# Reading a minibinder interface on pyrrolidone-carboxylate peptidase

The target, a pyrrolidone-carboxylate peptidase from an unclassified Elusimicrobiota bacterium: MKKILVTAFEPFDGRSENPTLRVMKALRAPAGARLYRGVLPVSGRAVGKKISSLLAKFRPDLVVSLGLAAGEAAVRVERFAVNIADYRIKDNAGWRPEGKKLDAGGPAAYAVTAAPLALAAAVRRAGVPAYVSNHAGGYVCNTLMYAALRAIELSGLPAIYAFVHLPVSTEMALKEKPGPRISPSLPLDLLVRAAAAAVKEAARGL

The starting binder, 72 residues long: MRKYRPSPGPDQEMKELLNELERLVEQGYTRKDLKKLQKDPAFQKRFPQIDYIAEIALEVFDELRKEYRRRR

Here is the predicted structure of the unmutated complex.
Amino acid sequence: MKKILVTAFEPFDGRSENPTLRVMKALRAPAGARLYRGVLPVSGRAVGKKISSLLAKFRPDLVVSLGLAAGEAAVRVERFAVNIADYRIKDNAGWRPEGKKLDAGGPAAYAVTAAPLALAAAVRRAGVPAYVSNHAGGYVCNTLMYAALRAIELSGLPAIYAFVHLPVSTEMALKEKPGPRISPSLPLDLLVRAAAAAVKEAARGL
Amino acid sequence: MRKYRPSPGPDQEMKELLNELERLVEQGYTRKDLKKLQKDPAFQKRFPQIDYIAEIALEVFDELRKEYRRRR
């Protein structure tokens, strides 16, 4: 039986919630698989230890990390993690590196090991707008991706890794104060459908 | 590296650079071509941080070239 680890993030940036938590809770295991769930801190100095702990605990065949990308109107399937932390705001632990290497001894970048083009196509076939992104940002999501891919490489765990950035849910956008702008969003049920499609497609490579 | 970040900002510049690398791969550029381009004044003007992120650019470029060859 194949083991799938899905991760989500705690709330950050003054928000009271993170849609990745609700999406992760709503996911069901694909046929023939066991689904494990992990909640990650929005802390660049802590997220690597947490993902390494989850990898050691579950020894998954597939990891799908979910992140929030505010300002997006579509799902982003991330292709690369880069060896830099360049935070525009403090993380939840108060850390704000500006152009710092994540790992001085590590490679400059990693490509994810799931097939990003296939994942984005599967999300689109499920009726949700999606595209492949070459840059996950300089914040905690990129830090997580780099740390996860590095940990998988160093441990020799034969795990496939994918990262899916979700926009703000429409339910969250409705809670913002009225004004001349409101966040681009997708309904939560479409975010769940997108994540499920990505997980199912990535699991086919197992 | 300097902590000052001019507009548009380092995330946007990185995104634009990595997307440009994908276009260069599609146009048949080699790793050697990219190394020359990184020293070209017009390219440096478009991507002021290129020296700071040169290793990232080369590694991403190599991965994009591998992917492009598989699609052929």
């Amino acid at each position: 039986m194949k083991k799938i680890l899905v991760t989500a993030f705690e709330p950050f940036d003054g928000r009271s919630e993170n849609p990745t938590l609700r999406v992760m809770k709503a996911l069901r295991a694909p046929a023939g698989a066991r689904l494990y769930r992990g909640v990650l801190p929005v802390s660049g100095r802590a997220v690597g230890k947490k993902i390494s702990s989850l990898l050691a605990k579950f020894r998954p065949d597939l990891v799908v990390s979910l992140g929030l990308a505010a300002g997006e109107a579509a799902v982003r399937v991330e292709r690369f993690a880069v060896n830099i932390a360049d935070y525009r705001i403090k993380d939840n632990a108060g850390w704000r590196p500006e152009g710092k290497k994540l790992d001085a001894g590590g490679p400059a970048a990693y490509a994810v090991t799931a097939a990003p083009l296939a994942l984005a196509a599967a999300v689109r076939r499920a009726g949700v707008p999606a595209y492949v992104s070459n840059h996950a940002g300089g914040y905690v999501c990129n830090t997580l991706m780099y740390a996860a891919l590095r940990a998988i490489e160093l441990s020799g765990l034969p795990a496939i890794y994918a990262f899916v950035h979700l926009p703000v849910s429409t339910e969250m956008a409705l809670k913002e104060k009225p004004g001349p702008r409101i966040s681009p969003s997708l309904p939560l049920d479409l975010l769940v459908r997108a994540a499920a499609a990505a997980v199912k497609e990535a699991a086919r490579g197992l | 590296m300097r902590k000052y970040r001019p507009s548009p900002g380092p995330d946007q510049e990185m995104k634009e650079l990595l997307n440009e690398l994908e276009r260069l791969v599609e146009q048949g550029y080699t790793r050697k071509d990219l190394k020359k381009l990184q020293k070209d004044p017009a390219f440096q003007k478009r991507f002021p941080q290129i020296d700071y992120i040169a290793e990232i650019a080369l590694e991403v470029f190599d991965e994009l070239r591998k992917e492009y060859r598989r699609r052929r």

The site combines target strands bearing Phe80, Val82 and Ala109 to Ala111 with loops bearing Arg79, Ile84, Asp86, Asn134 and His135. The binder's first helix lies against Asn134 and His135, its fourth crosses Phe80 and Val82, and an early loop reaches Asp86. Of the residues discussed, those numbered up to 71 are the binder's and all higher ones the target's.

Every structure and outcome here is a computer prediction, with nothing measured. Each mutant is built from, and compared with, the best design so far: the incumbent.

## Leu18Glu and Glu22Ser

What happens when the first helix takes Leu18Glu and Glu22Ser? Computed binding goes down sharply. Leu18 rests against the target's Asn134 and His135, while Glu22 forms a salt bridge with Arg79 and a hydrogen bond with Asn134. The mutant cannot be placed reliably. Burying a charge and losing a salt bridge could each be responsible.

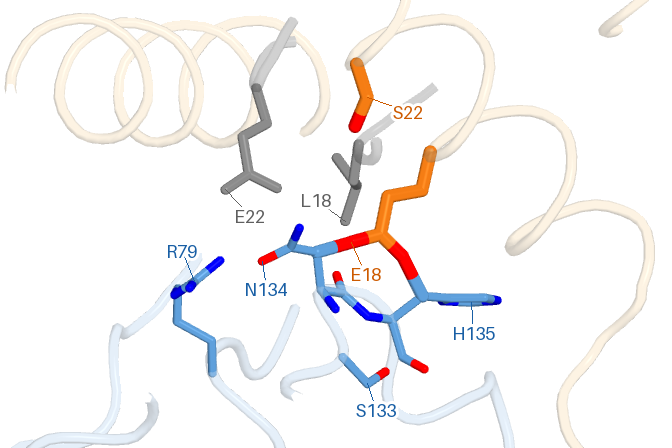
Leu18Glu and Glu22Ser near target Arg79, Asn134 and His135, with old side chains gray, new ones orange and target residues blue. Each close-up shows one of several predicted models, with close polar atoms joined by dashes; a bond that most other predictions lack is treated as absent in the text.

## Met14Leu and Glu59Leu

How do two leucines fare, Met14Leu in the first helix and Glu59Leu in the fourth? The modelled interface deteriorates. Leu14 meets the target's His135 as methionine does. Leu59 still touches Ala109 but cannot make the glutamate's hydrogen bond to the Ala108 backbone. Elsewhere, binder Asp11 ends up near the like-charged Asp86. Neither mutation can be singled out.

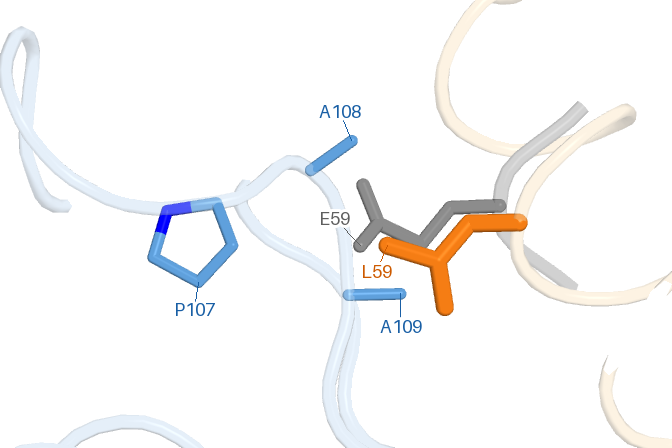
Glu59Leu beside target Pro107, Ala108 and Ala109.

## Pro10Tyr and Met14Ser

What of Pro10Tyr in the early loop, together with Met14Ser? Predicted affinity falls steeply, and no dependable pose emerges. In the incumbent, Pro10 lies against the target's Asp86 and Met14 against His135. Serine may be too small to cover the histidine, or tyrosine may disturb the loop.

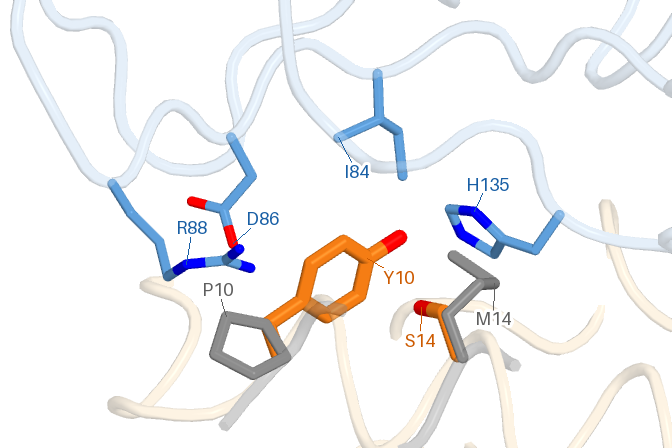
Pro10Tyr and Met14Ser with target Ile84, Asp86, Arg88 and His135.

## Tyr4Trp and Lys15Arg

Do Tyr4Trp and Lys15Arg change anything? Computed binding goes up, and this mutant becomes the incumbent. Loop position 4 makes no lasting target contact with either ring. Arg15 keeps the lysine's packing against the target's His135 and adds a hydrogen bond to its backbone, despite nearing the positive Arg76. That bond is a plausible source of the gain, though the mutations are not tested apart.

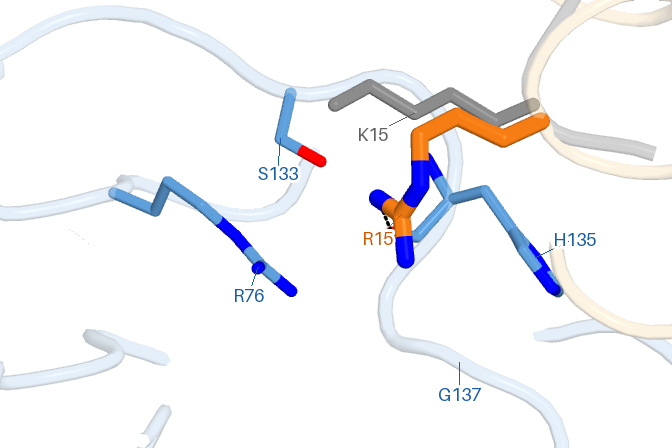
Lys15Arg among target Arg76, Ser133, His135 and Gly137.

## Glu63Val

What does Glu63Val do in the fourth helix? The modelled interface deteriorates badly. Valine touches the target's Phe80 and Ala111 just as glutamate does, and the only contact lost is the distant one between binder Asp11 and Gly137. That hardly explains the size of the drop. Valine branches next to the backbone, which tends to suit helices poorly.

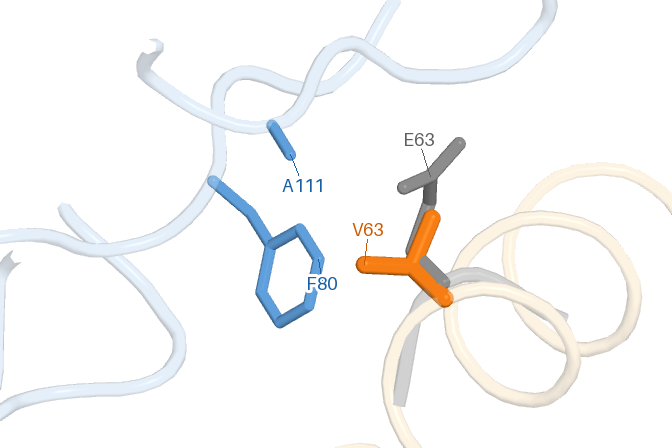
Glu63Val facing target Phe80 and Ala111.

## Glu63Ala

And Glu63Ala, at the same position? Predicted affinity falls, though less than with valine. Alanine still meets the target's Phe80 but no longer reaches Ala111. Since alanine is comfortable in helices, its short reach is the likelier problem.

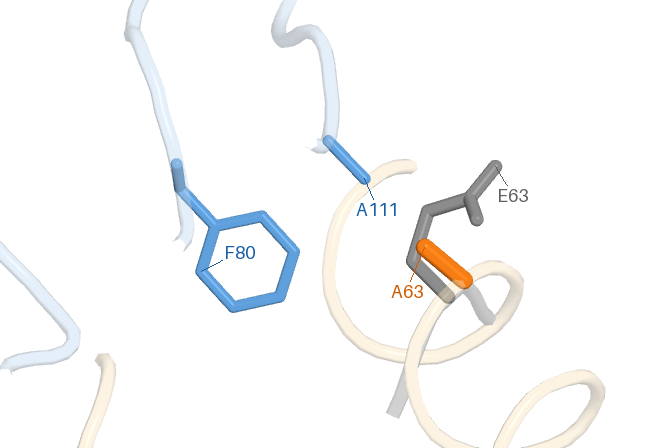
Glu63Ala with target Phe80 and Ala111.

## Leu64Val

What follows from Leu64Val, one residue along? Computed binding goes down. Leucine nestles against the target's Arg79 and Phe80, whereas valine only grazes Arg79. The binder shifts, so that Arg15 loses its bond to the His135 backbone and Tyr52 its packing on Ile84 and Gly99. Leu64 apparently helps seat the whole binder.

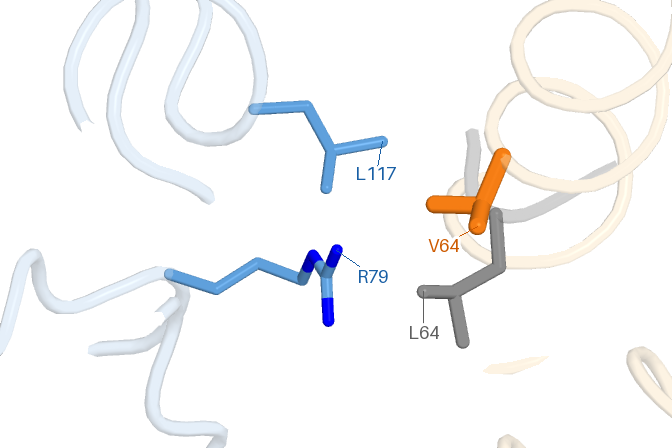
Leu64Val near target Arg79 and Leu117, with the old binder laid onto the new pose.

## Asn19Leu, Glu22Met and Leu64Tyr

How does the site take Asn19Leu, Glu22Met and Leu64Tyr together? Predicted affinity drops a long way, leaving the binder's position uncertain. The new side chains at 19 and 22 cannot reproduce the hydrogen bonds to the target's Asn134 or the salt bridge to Arg79. Tyrosine may also crowd Leu64's place beside Phe80.

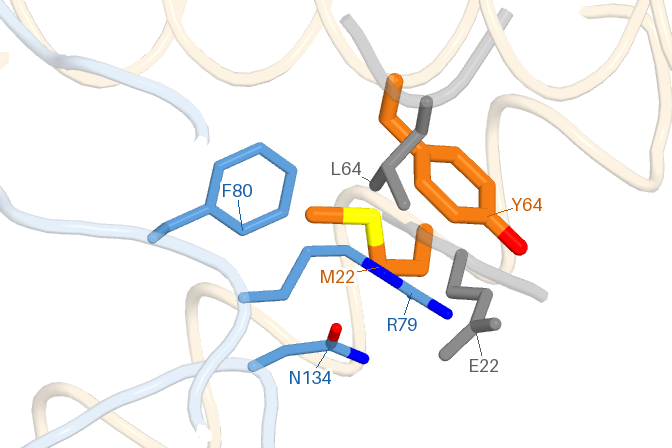
Leu64Tyr and Glu22Met around target Arg79, Phe80 and Asn134.

## Arg5Ile and Glu67Lys

Where do Arg5Ile and Glu67Lys lead? The modelled interface deteriorates severely, with no trustworthy pose. Arg5, in the loop, has no steady target contact in this incumbent, but Glu67 in the fourth helix pairs with the target's Arg79. Turning that attraction into repulsion is the more obvious suspect, though it is not isolated.

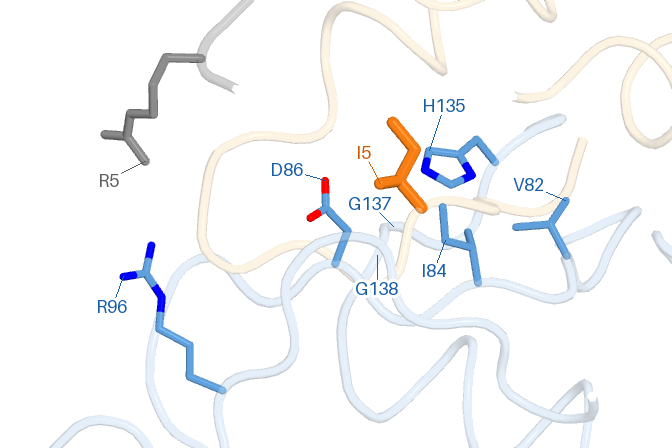
Arg5Ile with target Ile84, Asp86, Arg96 and His135, the mutant laid onto the earlier design's pose.

## Ile56Thr, Val60Asn and Glu67Met

What if the fourth helix carries Ile56Thr, Val60Asn and Glu67Met? Computed binding goes far down, and the model finds no convincing placement. Ile56 covers the target's Val82, Ile84 and Ala108, and Val60 covers Phe80. Polar replacements probably suit this greasy surface poorly, while methionine gives up Glu67's salt bridge to Arg79.

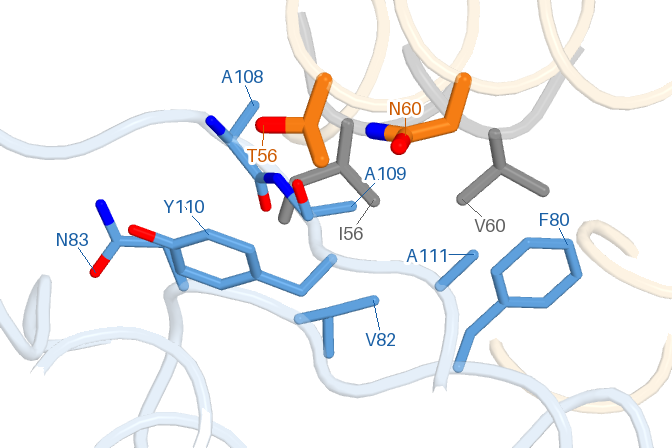
Ile56Thr and Val60Asn by target Phe80, Val82 and Ala108, the mutant laid onto the earlier design's pose.

## Glu22Ser, Glu55His and Leu64Phe

What comes of Glu22Ser, Glu55His and Leu64Phe? Predicted affinity falls heavily, again without a reliable pose. Glu55 merely brushes the target's Ala108, so it has little contact to lose. Serine removes Glu22's charge pairing with Arg79, and phenylalanine may be too bulky for Leu64's place against Arg79 and Phe80.

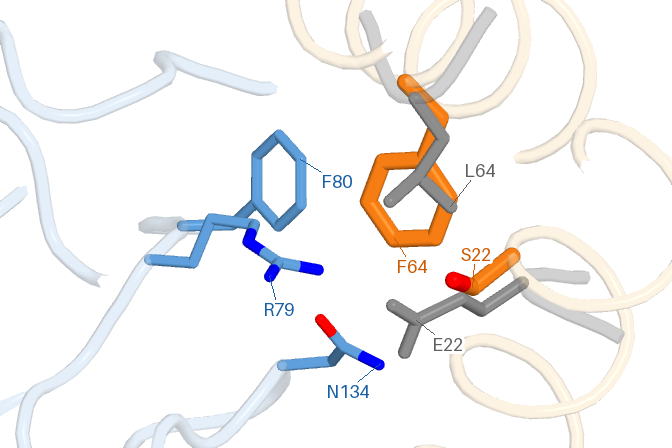
Leu64Phe and Glu22Ser beside target Arg79, Phe80 and Asn134.

## Glu63Leu

Back at position 63, what does Glu63Leu bring? The modelled interface improves, making this the new incumbent. Leucine keeps the target's Phe80 and Ala111 and extends to Ala109 and Tyr110. Valine and alanine are nonpolar too, so greasiness alone is not enough. This patch seems to reward length, which glutamate also has, combined with a broad hydrophobic tip.

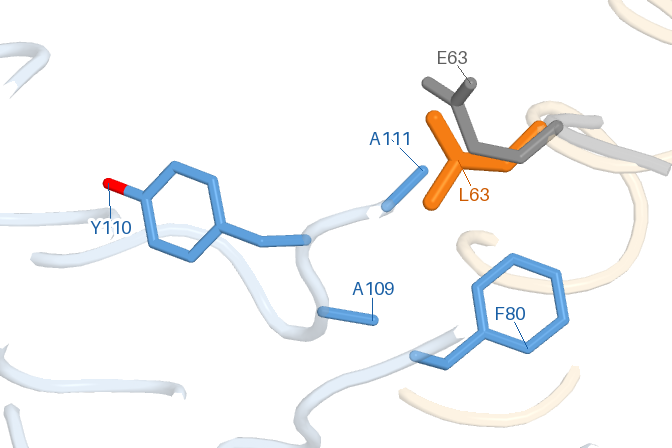
Glu63Leu against target Phe80, Ala109, Tyr110 and Ala111.

## Pro10Thr, Leu18Phe and Glu59Ala

How do Pro10Thr, Leu18Phe and Glu59Ala fare together? Predicted affinity rises, and all three pass into the incumbent. Phe18 retains the target's Asn134 and His135 and also reaches Val82. Thr10 lets go of Asp86, while binder Pro8 settles against Ile84 and Asp86. Ala59 keeps Ala108 but leaves Ala109, and binder Tyr52 and Ile56 lose some packing. The ring's added reach is an appealing explanation, but the credit belongs to the set.

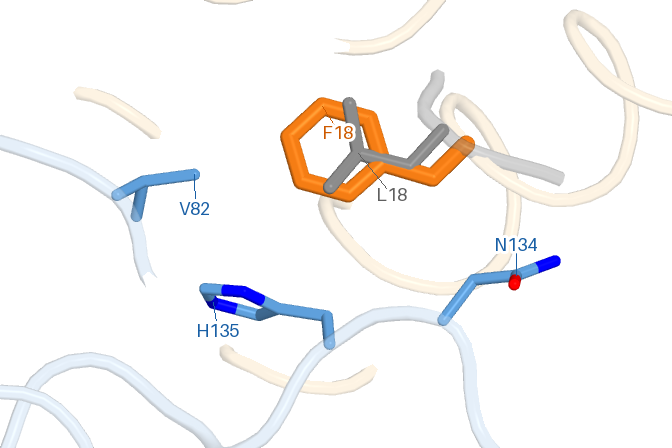
Leu18Phe with target Val82, Asn134 and His135.

## Asp11His

What does Asp11His do in the first helix? Computed binding stays about level, and the incumbent remains. Aspartate touches the target's Gly137 and hydrogen-bonds to the Gly138 backbone. Histidine keeps Gly137 but bonds to and packs against His135 instead. Meanwhile binder Arg15 trades its bond to the His135 backbone for a salt bridge with the target's Glu72. These exchanges appear to cancel.

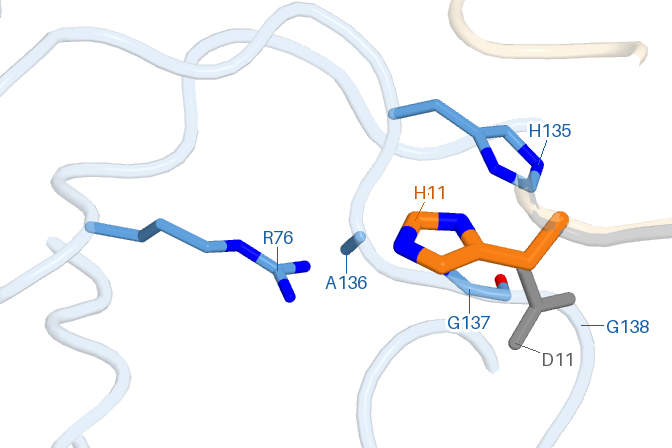
Asp11His near target Arg76, His135, Gly137 and Gly138.

## Ala59Leu

What about Ala59Leu on its own? The modelled interface deteriorates greatly. Leucine adds the target's Ala109 to alanine's contact with Ala108, and binder Tyr52 and Ile56 regain some packing, but Leu63 loses Ala109. The leucines may compete for that surface, although this is a thin explanation for so large a drop. Leu59 also appears in an earlier unfavorable mutant, before Leu63 is present.

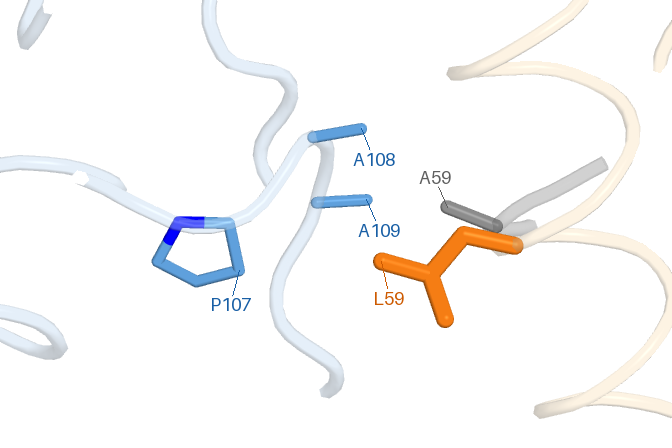
Ala59Leu next to target Pro107, Ala108 and Ala109.

## Ser7Val, Ile56Val and Glu67Asn

What is the effect of Ser7Val, Ile56Val and Glu67Asn? Computed binding goes down by a wide margin. Loop position 7 loses only a glancing contact with the target's Asp86, and Val56 still meets Val82 and Ile84. Asn67, shorter and uncharged, loses the salt bridge to Arg79. That is the clearest loss, though binder Pro8 also comes away from Ile84.

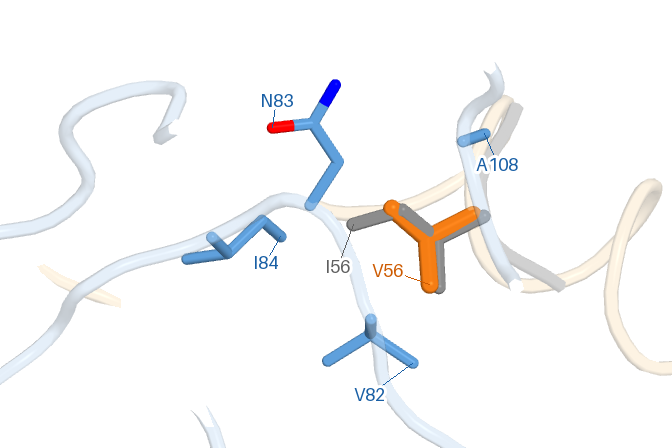
Ile56Val with target Val82, Asn83, Ile84 and Ala108.

## Phe18Arg and Leu64Val

How does Phe18Arg fare alongside Leu64Val? Predicted affinity falls sharply. Arg18 keeps the ring's target partners, Val82, Asn134 and His135, and even adds hydrogen bonds to His135 and the Asn134 backbone. Val64 holds Phe80 but loses Arg79. Leu64Val is already unfavorable alone in an earlier incumbent, and partly burying arginine's charge may cost more than its new bonds repay.

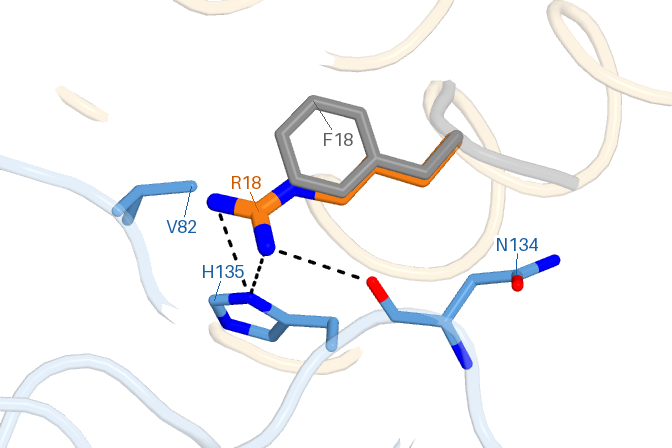
Phe18Arg against target Val82, Asn134 and His135.

## What this target wants

The best design carries Tyr4Trp, Pro10Thr, Lys15Arg, Leu18Phe, Glu59Ala and Glu63Leu. Its computed binding is far above the starting binder's, and its interface is modelled with confidence.

Its sequence: MRKWRPSPGTDQEMRELFNELERLVEQGYTRKDLKKLQKDPAFQKRFPQIDYIAEIALAVFDLLRKEYRRRR

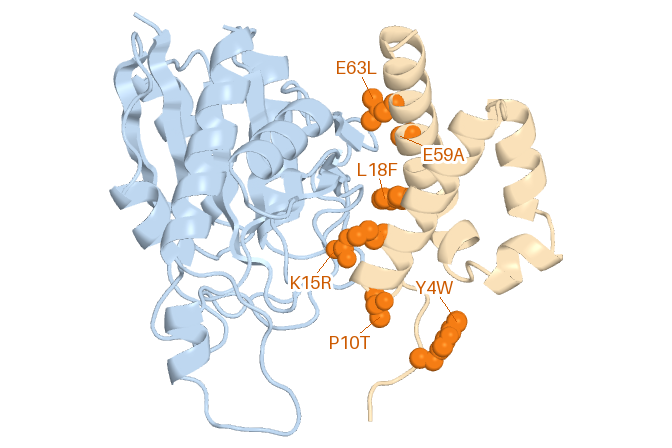
The final complex, with the target pale blue, the binder pale orange and side chains that differ from the start as orange spheres.

The predictions favor a hydrophobic face on the binder's fourth helix, with Ile56 over the target's Val82 and Ile84, and Val60, Leu63 and Leu64 around Phe80. Single mutations give the firmest evidence: leucine is preferred to the shorter side chains tried at 63 and 64, and alanine to leucine at 59.

On the first helix, they favor Phe18 spanning the target's Val82, Asn134 and His135, Met14 and Arg15 against His135, and Asn19 bonded to Asn134. Position 11 accepts aspartate or histidine. Glu22 and Glu67 both pair with the target's Arg79, and every mutant that replaces either shows a large predicted loss, though always alongside other mutations.

The same combined evidence argues against charge at 18, polar side chains at 56 and 60, and aromatic rings at 64. Extra contacts alone are no guarantee: the modelled interface favors side chains sized to their patch, with acidic partners kept beside Arg79.